User: My target is a phosphopantetheine-binding protein from Nocardia, possibly one domain of it.

Target sequence: MSLRPPGRPPTLDEVRATLAAVLQREPEQIPENADLLDLGLDSLGMLRVINLWRRAGIRMALEDFTAEPTLAAWARHTRTSTDGPAHELETRTP

Starting minibinder, 84 residues: SREQREAIVKAVRAVLRAHREARKRMREVKAAEGDTPEGIRERRAIQRAGFITAFRALAKVVKEVPGVTWDDVEEIHARLRAMQ

The two are predicted to dock like this:
């Protein structure tokens, strides 16, 4: 029986691998502070990352992802969101 | 169901159109301003607004149409993106 454990933030490497797949780059080619917009990130890529985090039980504010679209910032936000009050994607919208 | 899929498709097509317009605007800003701090801030603002609007629209479909999941949205988004 395959069960998906909840509540673990993805590691930096897991986020990097997801972004590498959606950007069609090698994971090593994504600098931690590079502007993901300039690397070609689109809504599908972001949705895949968000679904990775939702399947892991991570609750995050969408606006935190879009304010600084970098690998380092996203890794920081996933860690912070699991340690504090959660902001679900749906509950962020009025 | 077909009703669920059609609701997602309609929302995703609107999202993809909005993103194409935002990318055009961001390219125009980069061409005019380069990578100055002001140009980078403007491009980030355009991208941020576009992503927030897009995900709010998709979240509305997931919330309002019974049985629609975020996995359904991702699948259809991927298929429609490939058709562009």
């Amino acid at each position: 029986m395959s069960l998906r454990p909840p509540g673990r933030p993805p590691t930096l490497d897991e986020v990097r691998a997801t972004l590498a797949a959606v950007l069609q780059r090698e994971p090593e080619q994504i600098p931690e502070n590079a502007d993901l917009l300039d690397l070609g990130l689109d809504s599908l890529g972001m949705l895949r990352v968000i679904n990775l985090w939702r399947r892991a039980g991570i609750r995050m504010a969408l606006e935190d992802f879009t304010a600084e679209p970098t690998l380092a910032a996203w890794a920081r936000h996933t860690r912070t969101s699991t340690d504090g009050p959660a902001h679900e994607l749906e509950t962020r919208t009025p | 169901s077909r009703e669920q899929r059609e609701a997602i498709v309609k929302a995703v097509r609107a999202v993809l159109r909005a993103h194409r317009e935002a990318r055009k605007r961001m390219r125009e800003v980069k061409a005019a301003e380069g990578d100055t701090p002001e140009g980078i801030r403007e491009r980030r603002a355009i991208q941020r607004a576009g992503f927030i609007t897009a995900f709010r629209a998709l979240a509305k479909v997931v919330k309002e149409v019974p049985g629609v999941t975020w996995d359904d949205v991702e699948e259809i988004h991927a298929r429609l993106r490939a058709m562009q």

What is the site like?

Advisor: It is largely helical. The target's Leu37, Leu44, Met46 and Leu47 offer a greasy surface around Ser43, bordered by acidic Asp35, Asp38 and Asp42 and basic Arg48, Arg54 and Arg55. Every structure and binding outcome here is computed rather than measured.

User: Suppose the first step introduces F51Y+H77W. What happens to binding?

Advisor: Little change is predicted, so the start remains the current lead. Binder Tyr51 trades the target's Asp42 and Ser43 for Thr66. Binder Trp77 still rests against target Ser43 and Leu44, but loses Leu47 and the hydrogen bond to Ser43.

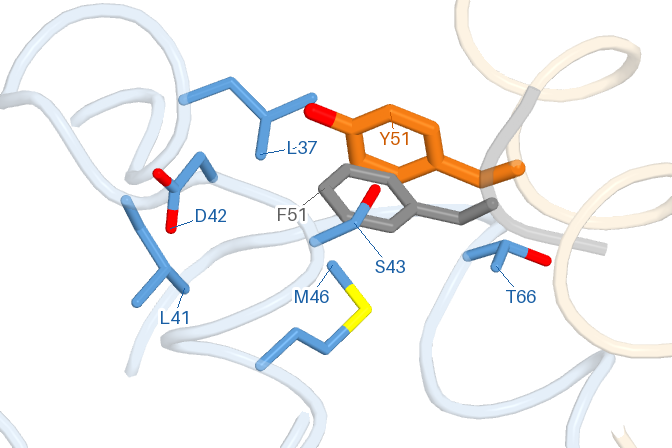
F51Y, with the old side chain gray, the new one orange and target residues, including Leu37, Met46 and Thr66, blue. Only one of the repeated predictions is pictured each time, with dashes for its possible hydrogen bonds; the text follows the consensus of the predictions, so the two can differ.

User: Does the R81I variant retain less affinity than the current lead?

Advisor: No, its predicted affinity is about the same, and the lead stands. Binder position 81 exchanges a salt bridge with target Asp42 for packing against Leu44, apparently an even trade.

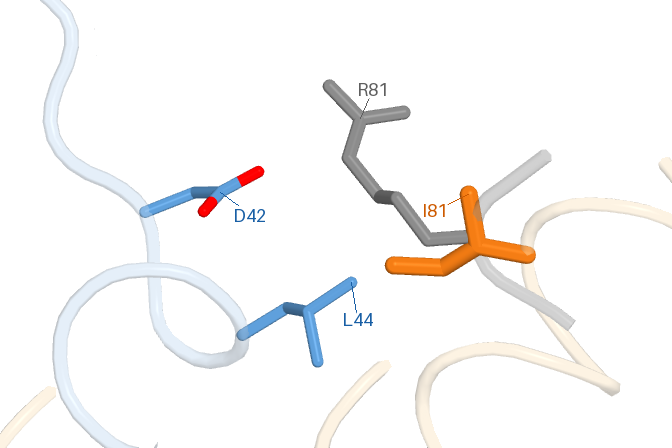
R81I beside target Asp42 and Leu44.

User: What is your verdict on R44K+F55N: a help, a hindrance or neither?

Advisor: A predicted help, and both carry forward. On binder helix 2, Arg44 only grazes target Asp35, whereas Lys44 forms a salt bridge with Asp38. Binder Asn55 keeps target Met46 and Leu62, leaves Leu47 and Ile50, and adds Thr66, while binder Leu58 picks up Leu47. Either replacement could be responsible.

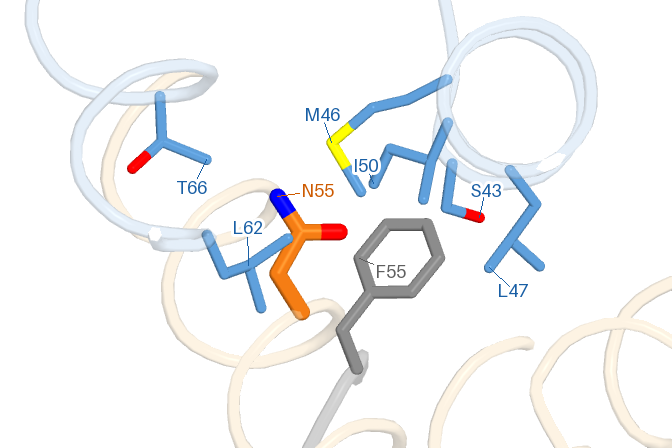
F55N among target Met46, Leu47, Ile50, Leu62 and Thr66.

User: Could W70Q+H77S cost the binder some grip?

Advisor: No, the modelled grip stays much as before, and neither is kept. On binder helix 3, Gln70 hydrogen-bonds to target Arg54 instead of packing against it, and little Ser77 reaches only target Leu44. New contacts from binder Val15 and His19 may compensate.

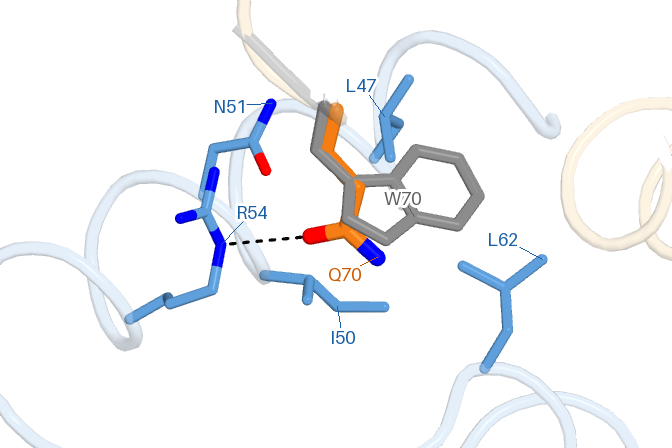
W70Q near target Leu47, Asn51 and Arg54.

User: Does R48Y+F51R help or hurt?

Advisor: It hurts predicted binding, so the lead stays. Binder Tyr48 swaps hydrogen bonds to the target's Thr66 and Ala67 backbone for contacts with Asp35, Leu37 and Pro69. Binder Arg51 loses target Met46 and Thr66, and its charge may suit this greasy patch poorly.

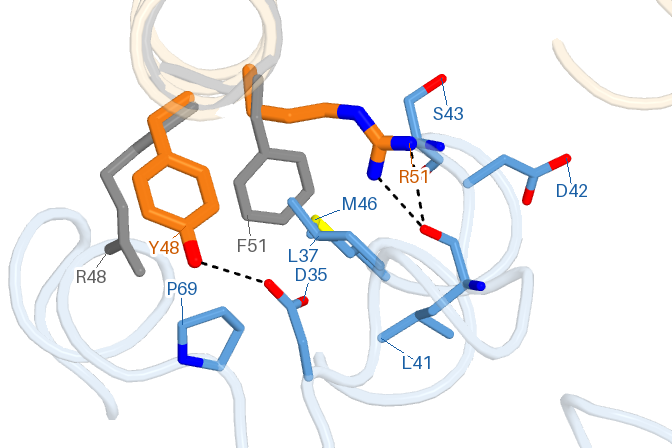
R48Y+F51R near target Asp35, Leu37, Met46 and Pro69, with the old binder laid onto the new pose.

User: Suppose N55Y+E74R goes in. What happens?

Advisor: Binding probably weakens, and the pair is dropped. The variant cannot be placed reliably, so its contacts offer no explanation. In the lead, binder Glu74 pairs with target Arg48, which makes repulsion from an arginine at 74 a plausible guess.

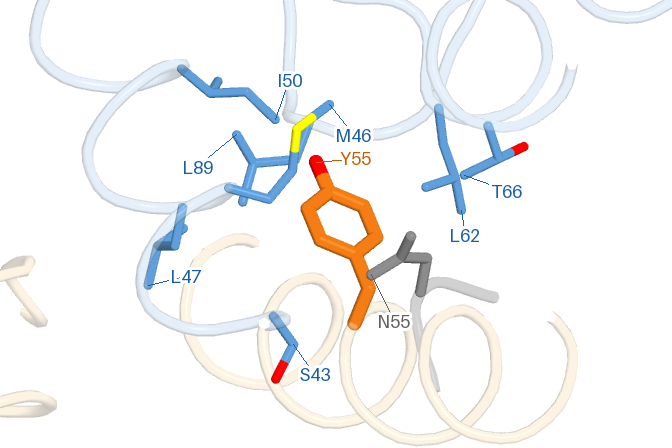
N55Y with target Met46, Leu62 and Thr66.

User: Does A59I+R81E retain less affinity than the current lead?

Advisor: No, it is expected to retain about as much, leaving the lead unchanged. Binder Ile59 reaches target Leu62 and Glu63, where alanine hardly brushes Leu62. Binder Glu81 turns the salt bridge with target Asp42 into a meeting of like charges. The effects may cancel.

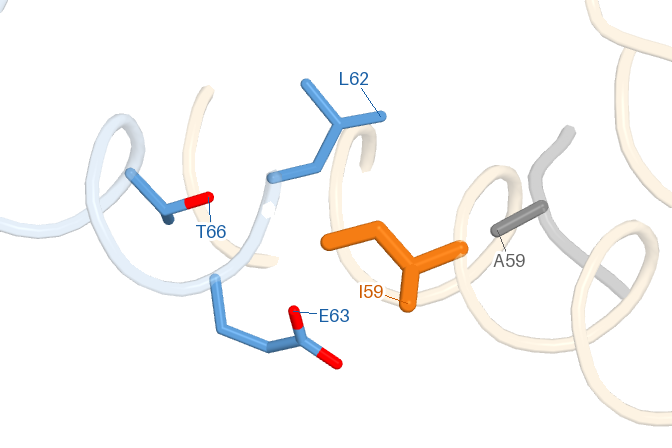
A59I beside target Leu62, Glu63 and Thr66.

User: Is K44T+Q47W a help, a hindrance or neither?

Advisor: A hindrance in the prediction, so it is set aside. Binder Thr44 touches target Pro69 but gives up the salt bridge to Asp38. Binder Trp47 spreads from target Leu37 onto Thr66 and Pro69, and the pose shifts. The added packing seemingly cannot repay these disturbances.

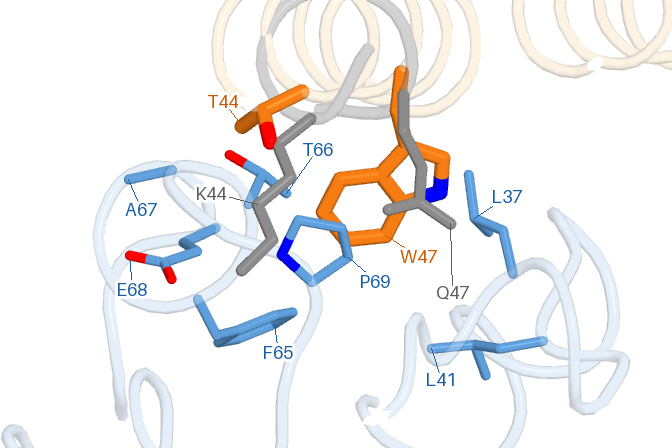
K44T+Q47W near target Leu37, Thr66 and Pro69, with the old binder laid onto the new pose.

User: Could H19E cost some grip?

Advisor: No, the computed grip tightens greatly, making this the current lead. On binder helix 1, Glu19 keeps histidine's hydrogen bond to target Ser43 and adds one to that residue's backbone. This bond, with new packing by binder Arg48, Phe51 and Trp70, may outweigh the like charge of nearby target Asp42.

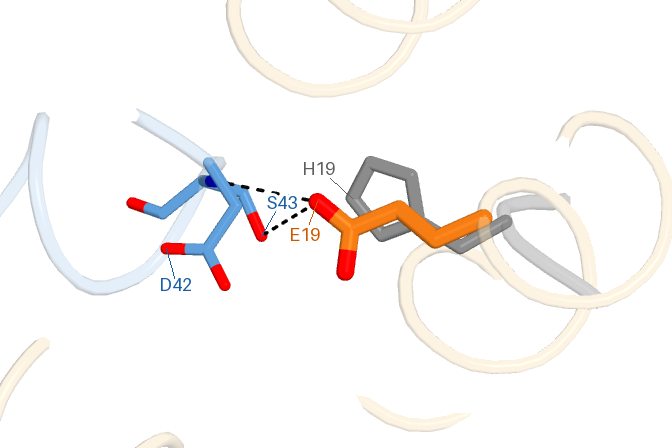
H19E beside target Asp42 and Ser43.

User: Does K44L+F51A help or hurt?

Advisor: It hurts badly in the model and is discarded. The lead's Lys44 now bridges target Asp35 and Asp38, while leucine merely touches Asp38. Binder Ala51 keeps target Leu37 but loses the ring's reach to Leu41, Asp42, Met46 and Thr66. Charge pairing and packing vanish together.

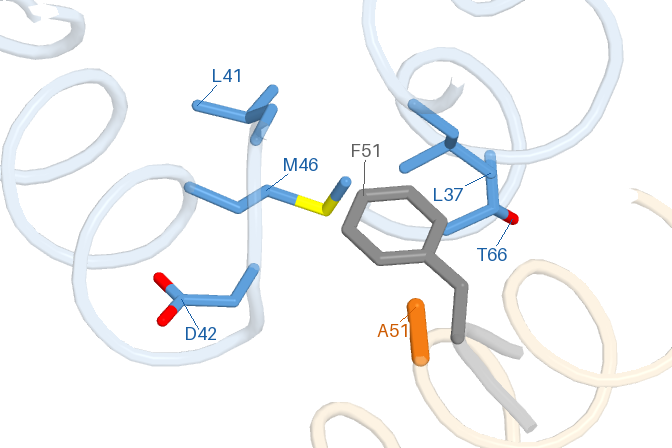
F51A among target Leu37, Leu41, Asp42, Met46 and Thr66.

User: Suppose the step is K44H+E74Y. How does binding respond?

Advisor: It probably weakens sharply, so the lead holds. Binder His44 hydrogen-bonds to target Asp35 and touches Pro69, while binder Tyr74 lies against target Leu44 and Arg48. Both positions lose their salt bridges, and the pose shifts.

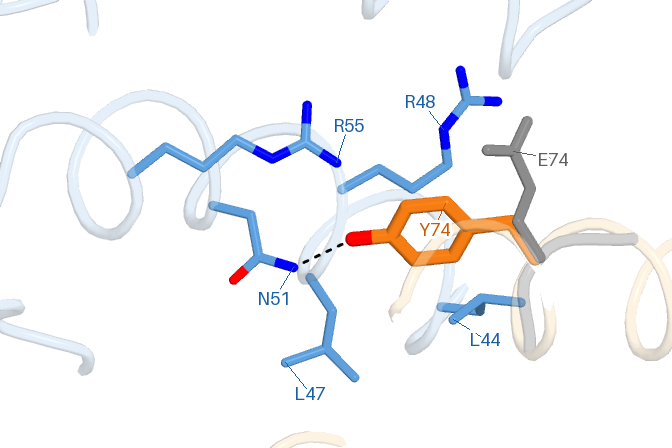
E74Y near target Leu44, Arg48 and Asn51, with the old binder laid onto the new pose.

User: Does E19R+N55E retain less affinity than the current lead?

Advisor: Yes, far less by prediction, and it is not kept. Binder Arg19 gains a salt bridge with target Asp42 but loses the Ser43 hydrogen bonds. Binder Glu55 lets go of target Met46, Leu62 and Thr66, perhaps because a carboxylate is costly to bury there.

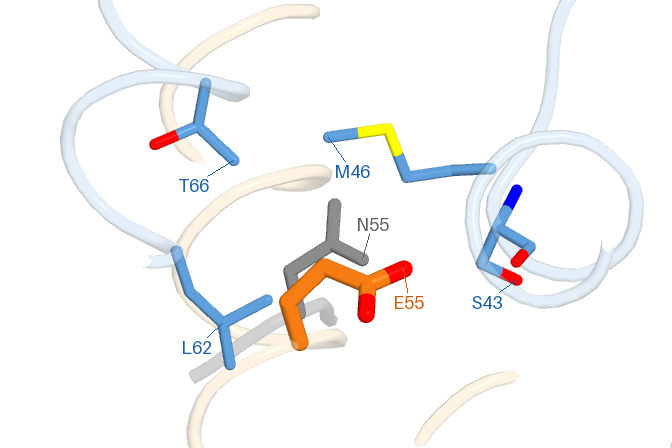
N55E with target Ser43, Met46, Leu62 and Thr66.

User: What is your verdict on E19I?

Advisor: A predicted hindrance, so binder Glu19 stays. Isoleucine only skims target Ser43, and its side chain cannot hydrogen-bond. With no other replacement to compensate, that loss likely explains the drop.

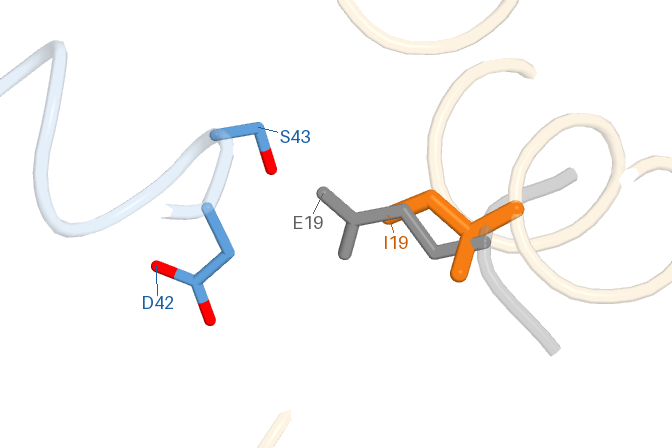
E19I beside target Asp42 and Ser43.

User: Could K44R cost the binder some grip?

Advisor: Yes, the modelled grip loosens greatly, and lysine stays. Binder Arg44 pairs with target Asp35 but misses Asp38, and binder Asp71 loses its backbone hydrogen bond with target Asn51. The charge is unchanged, so lysine's fit between both aspartates seems to matter.

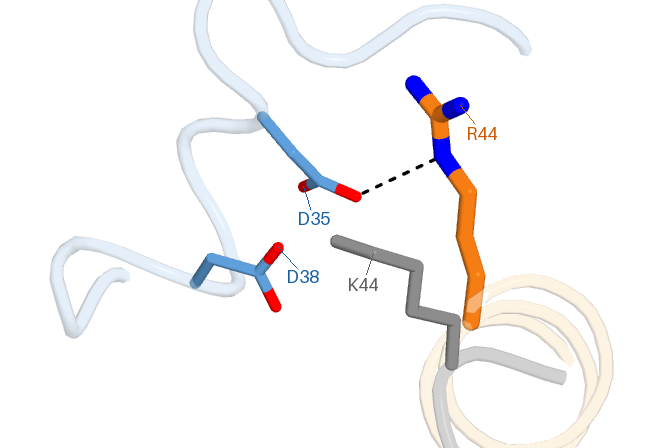
K44R beside target Asp35 and Asp38.

User: Does W70L+E74Q help or hurt?

Advisor: It is predicted to hurt, and the lead stands. The smaller binder Leu70 keeps target Leu47 but loses Ile50 and Arg54. Binder Gln74 preserves glutamate's packing and its hydrogen bond to target Asn51, but not the salt bridge with Arg48. Either loss could count.

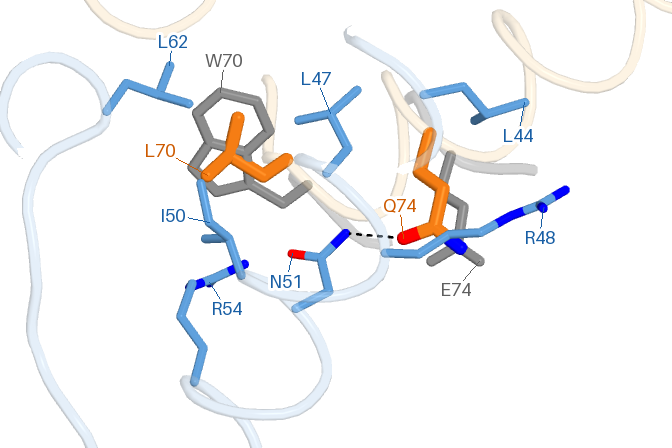
W70L+E74Q near target Leu47, Arg48, Ile50, Asn51 and Arg54.

User: Suppose N55M+R81Y is introduced. What happens to binding?

Advisor: It likely improves, and both join the current lead. Binder Met55 keeps target Met46 and Thr66 and trades Leu62 for Ser43; a flexible, nonpolar chain plausibly suits that surface. Binder Tyr81 stays against target Leu44 without the Asp42 salt bridge. Their contributions cannot be separated.

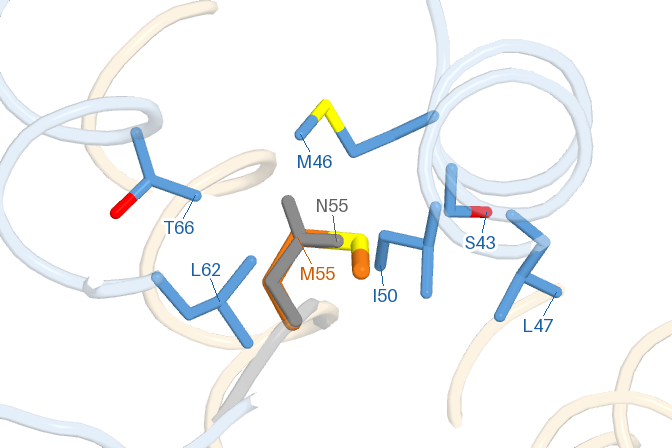
N55M among target Ser43, Met46, Leu62 and Thr66.

User: Does R48W+A54M retain less affinity than that lead?

Advisor: Yes, its computed affinity is much lower, so neither is kept. Binder Trp48 covers target Leu37, Thr66, Glu68 and Pro69, but forfeits arginine's salt bridge with Asp35 and hydrogen bond to the Ala67 backbone. Binder position 54 scarcely meets target Ser43 either way, which makes 48 the likelier cause.

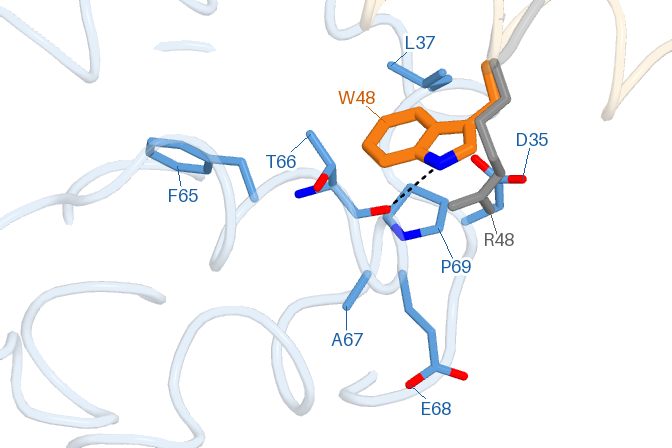
R48W near target Asp35, Leu37, Ala67 and Pro69.

User: Is D71Y+E74F a help, a hindrance or neither?

Advisor: Neither, really, as predicted, and the lead is unchanged. Binder Tyr71 loses aspartate's salt bridges with target Arg54 and Arg55. Binder Phe74 loses the polar links to target Arg48 and Asn51 but extends its packing to Leu44, which may compensate.

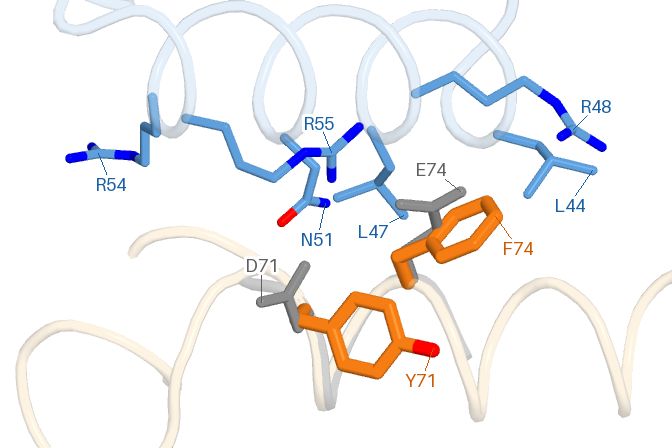
D71Y+E74F near target Leu44, Arg48, Asn51, Arg54 and Arg55.

User: Could E19R+D71Y cost some grip?

Advisor: No, the predicted grip tightens, and both carry forward. Binder Arg19 gives up the hydrogen bonds to target Ser43 and finds no lasting partner. Binder Tyr71 replaces salt bridges with packing against target Asn51, Arg54 and Arg55. That packing, absent alongside E74F, may explain the gain, though neither replacement is tested alone.

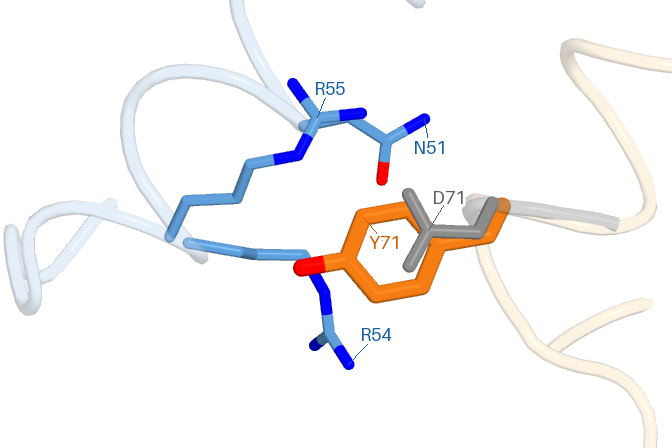
D71Y beside target Asn51, Arg54 and Arg55.

User: Which design comes out best overall?

Advisor: This one, with predicted binding far better than the start's. It carries H19R+R44K+F55M+D71Y+R81Y.

Final sequence: SREQREAIVKAVRAVLRARREARKRMREVKAAEGDTPEGIRERKAIQRAGFITAMRALAKVVKEVPGVTWYDVEEIHARLYAMQ

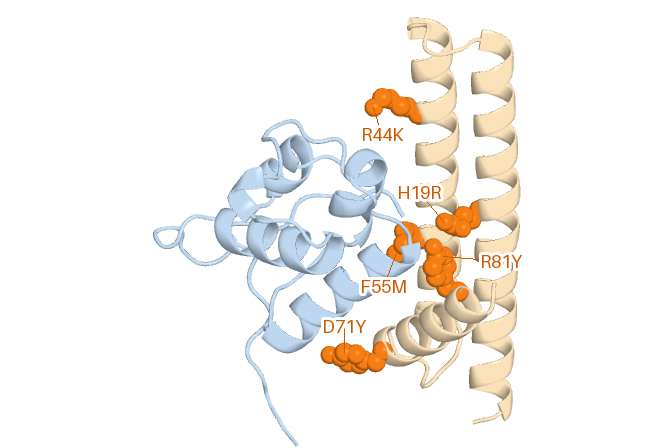
The whole final complex, with the target pale blue, the binder pale orange and side chains that differ from the start as orange spheres.

User: What does this target want from a binder?

Advisor: The predictions favor a nonpolar center with charge pairs at its edges, carried by binder helices 2 and 3. On helix 2, they favor lysine specifically at 44, reaching target Asp35 and Asp38, along with arginine at 48, an aromatic ring at 51 over target Leu37 and Met46, and methionine at 55.

On helix 3, they favor binder Trp70 across target Leu47 and Ile50, binder Tyr71 against target Arg54 and Arg55, and binder Glu74 paired with target Arg48, although phenylalanine at 74 is tolerated alongside D71Y. Binder positions 77 and 81, by target Leu44, seem permissive. Position 19 depends on context: glutamate does best as a single replacement, yet the best design has arginine.

They disfavor replacing binder Lys44, even with arginine. With less certainty, because the changes come in pairs, they also disfavor a tiny or charged side chain at 51, an acid at 55, and bulky rings at 47 or 48.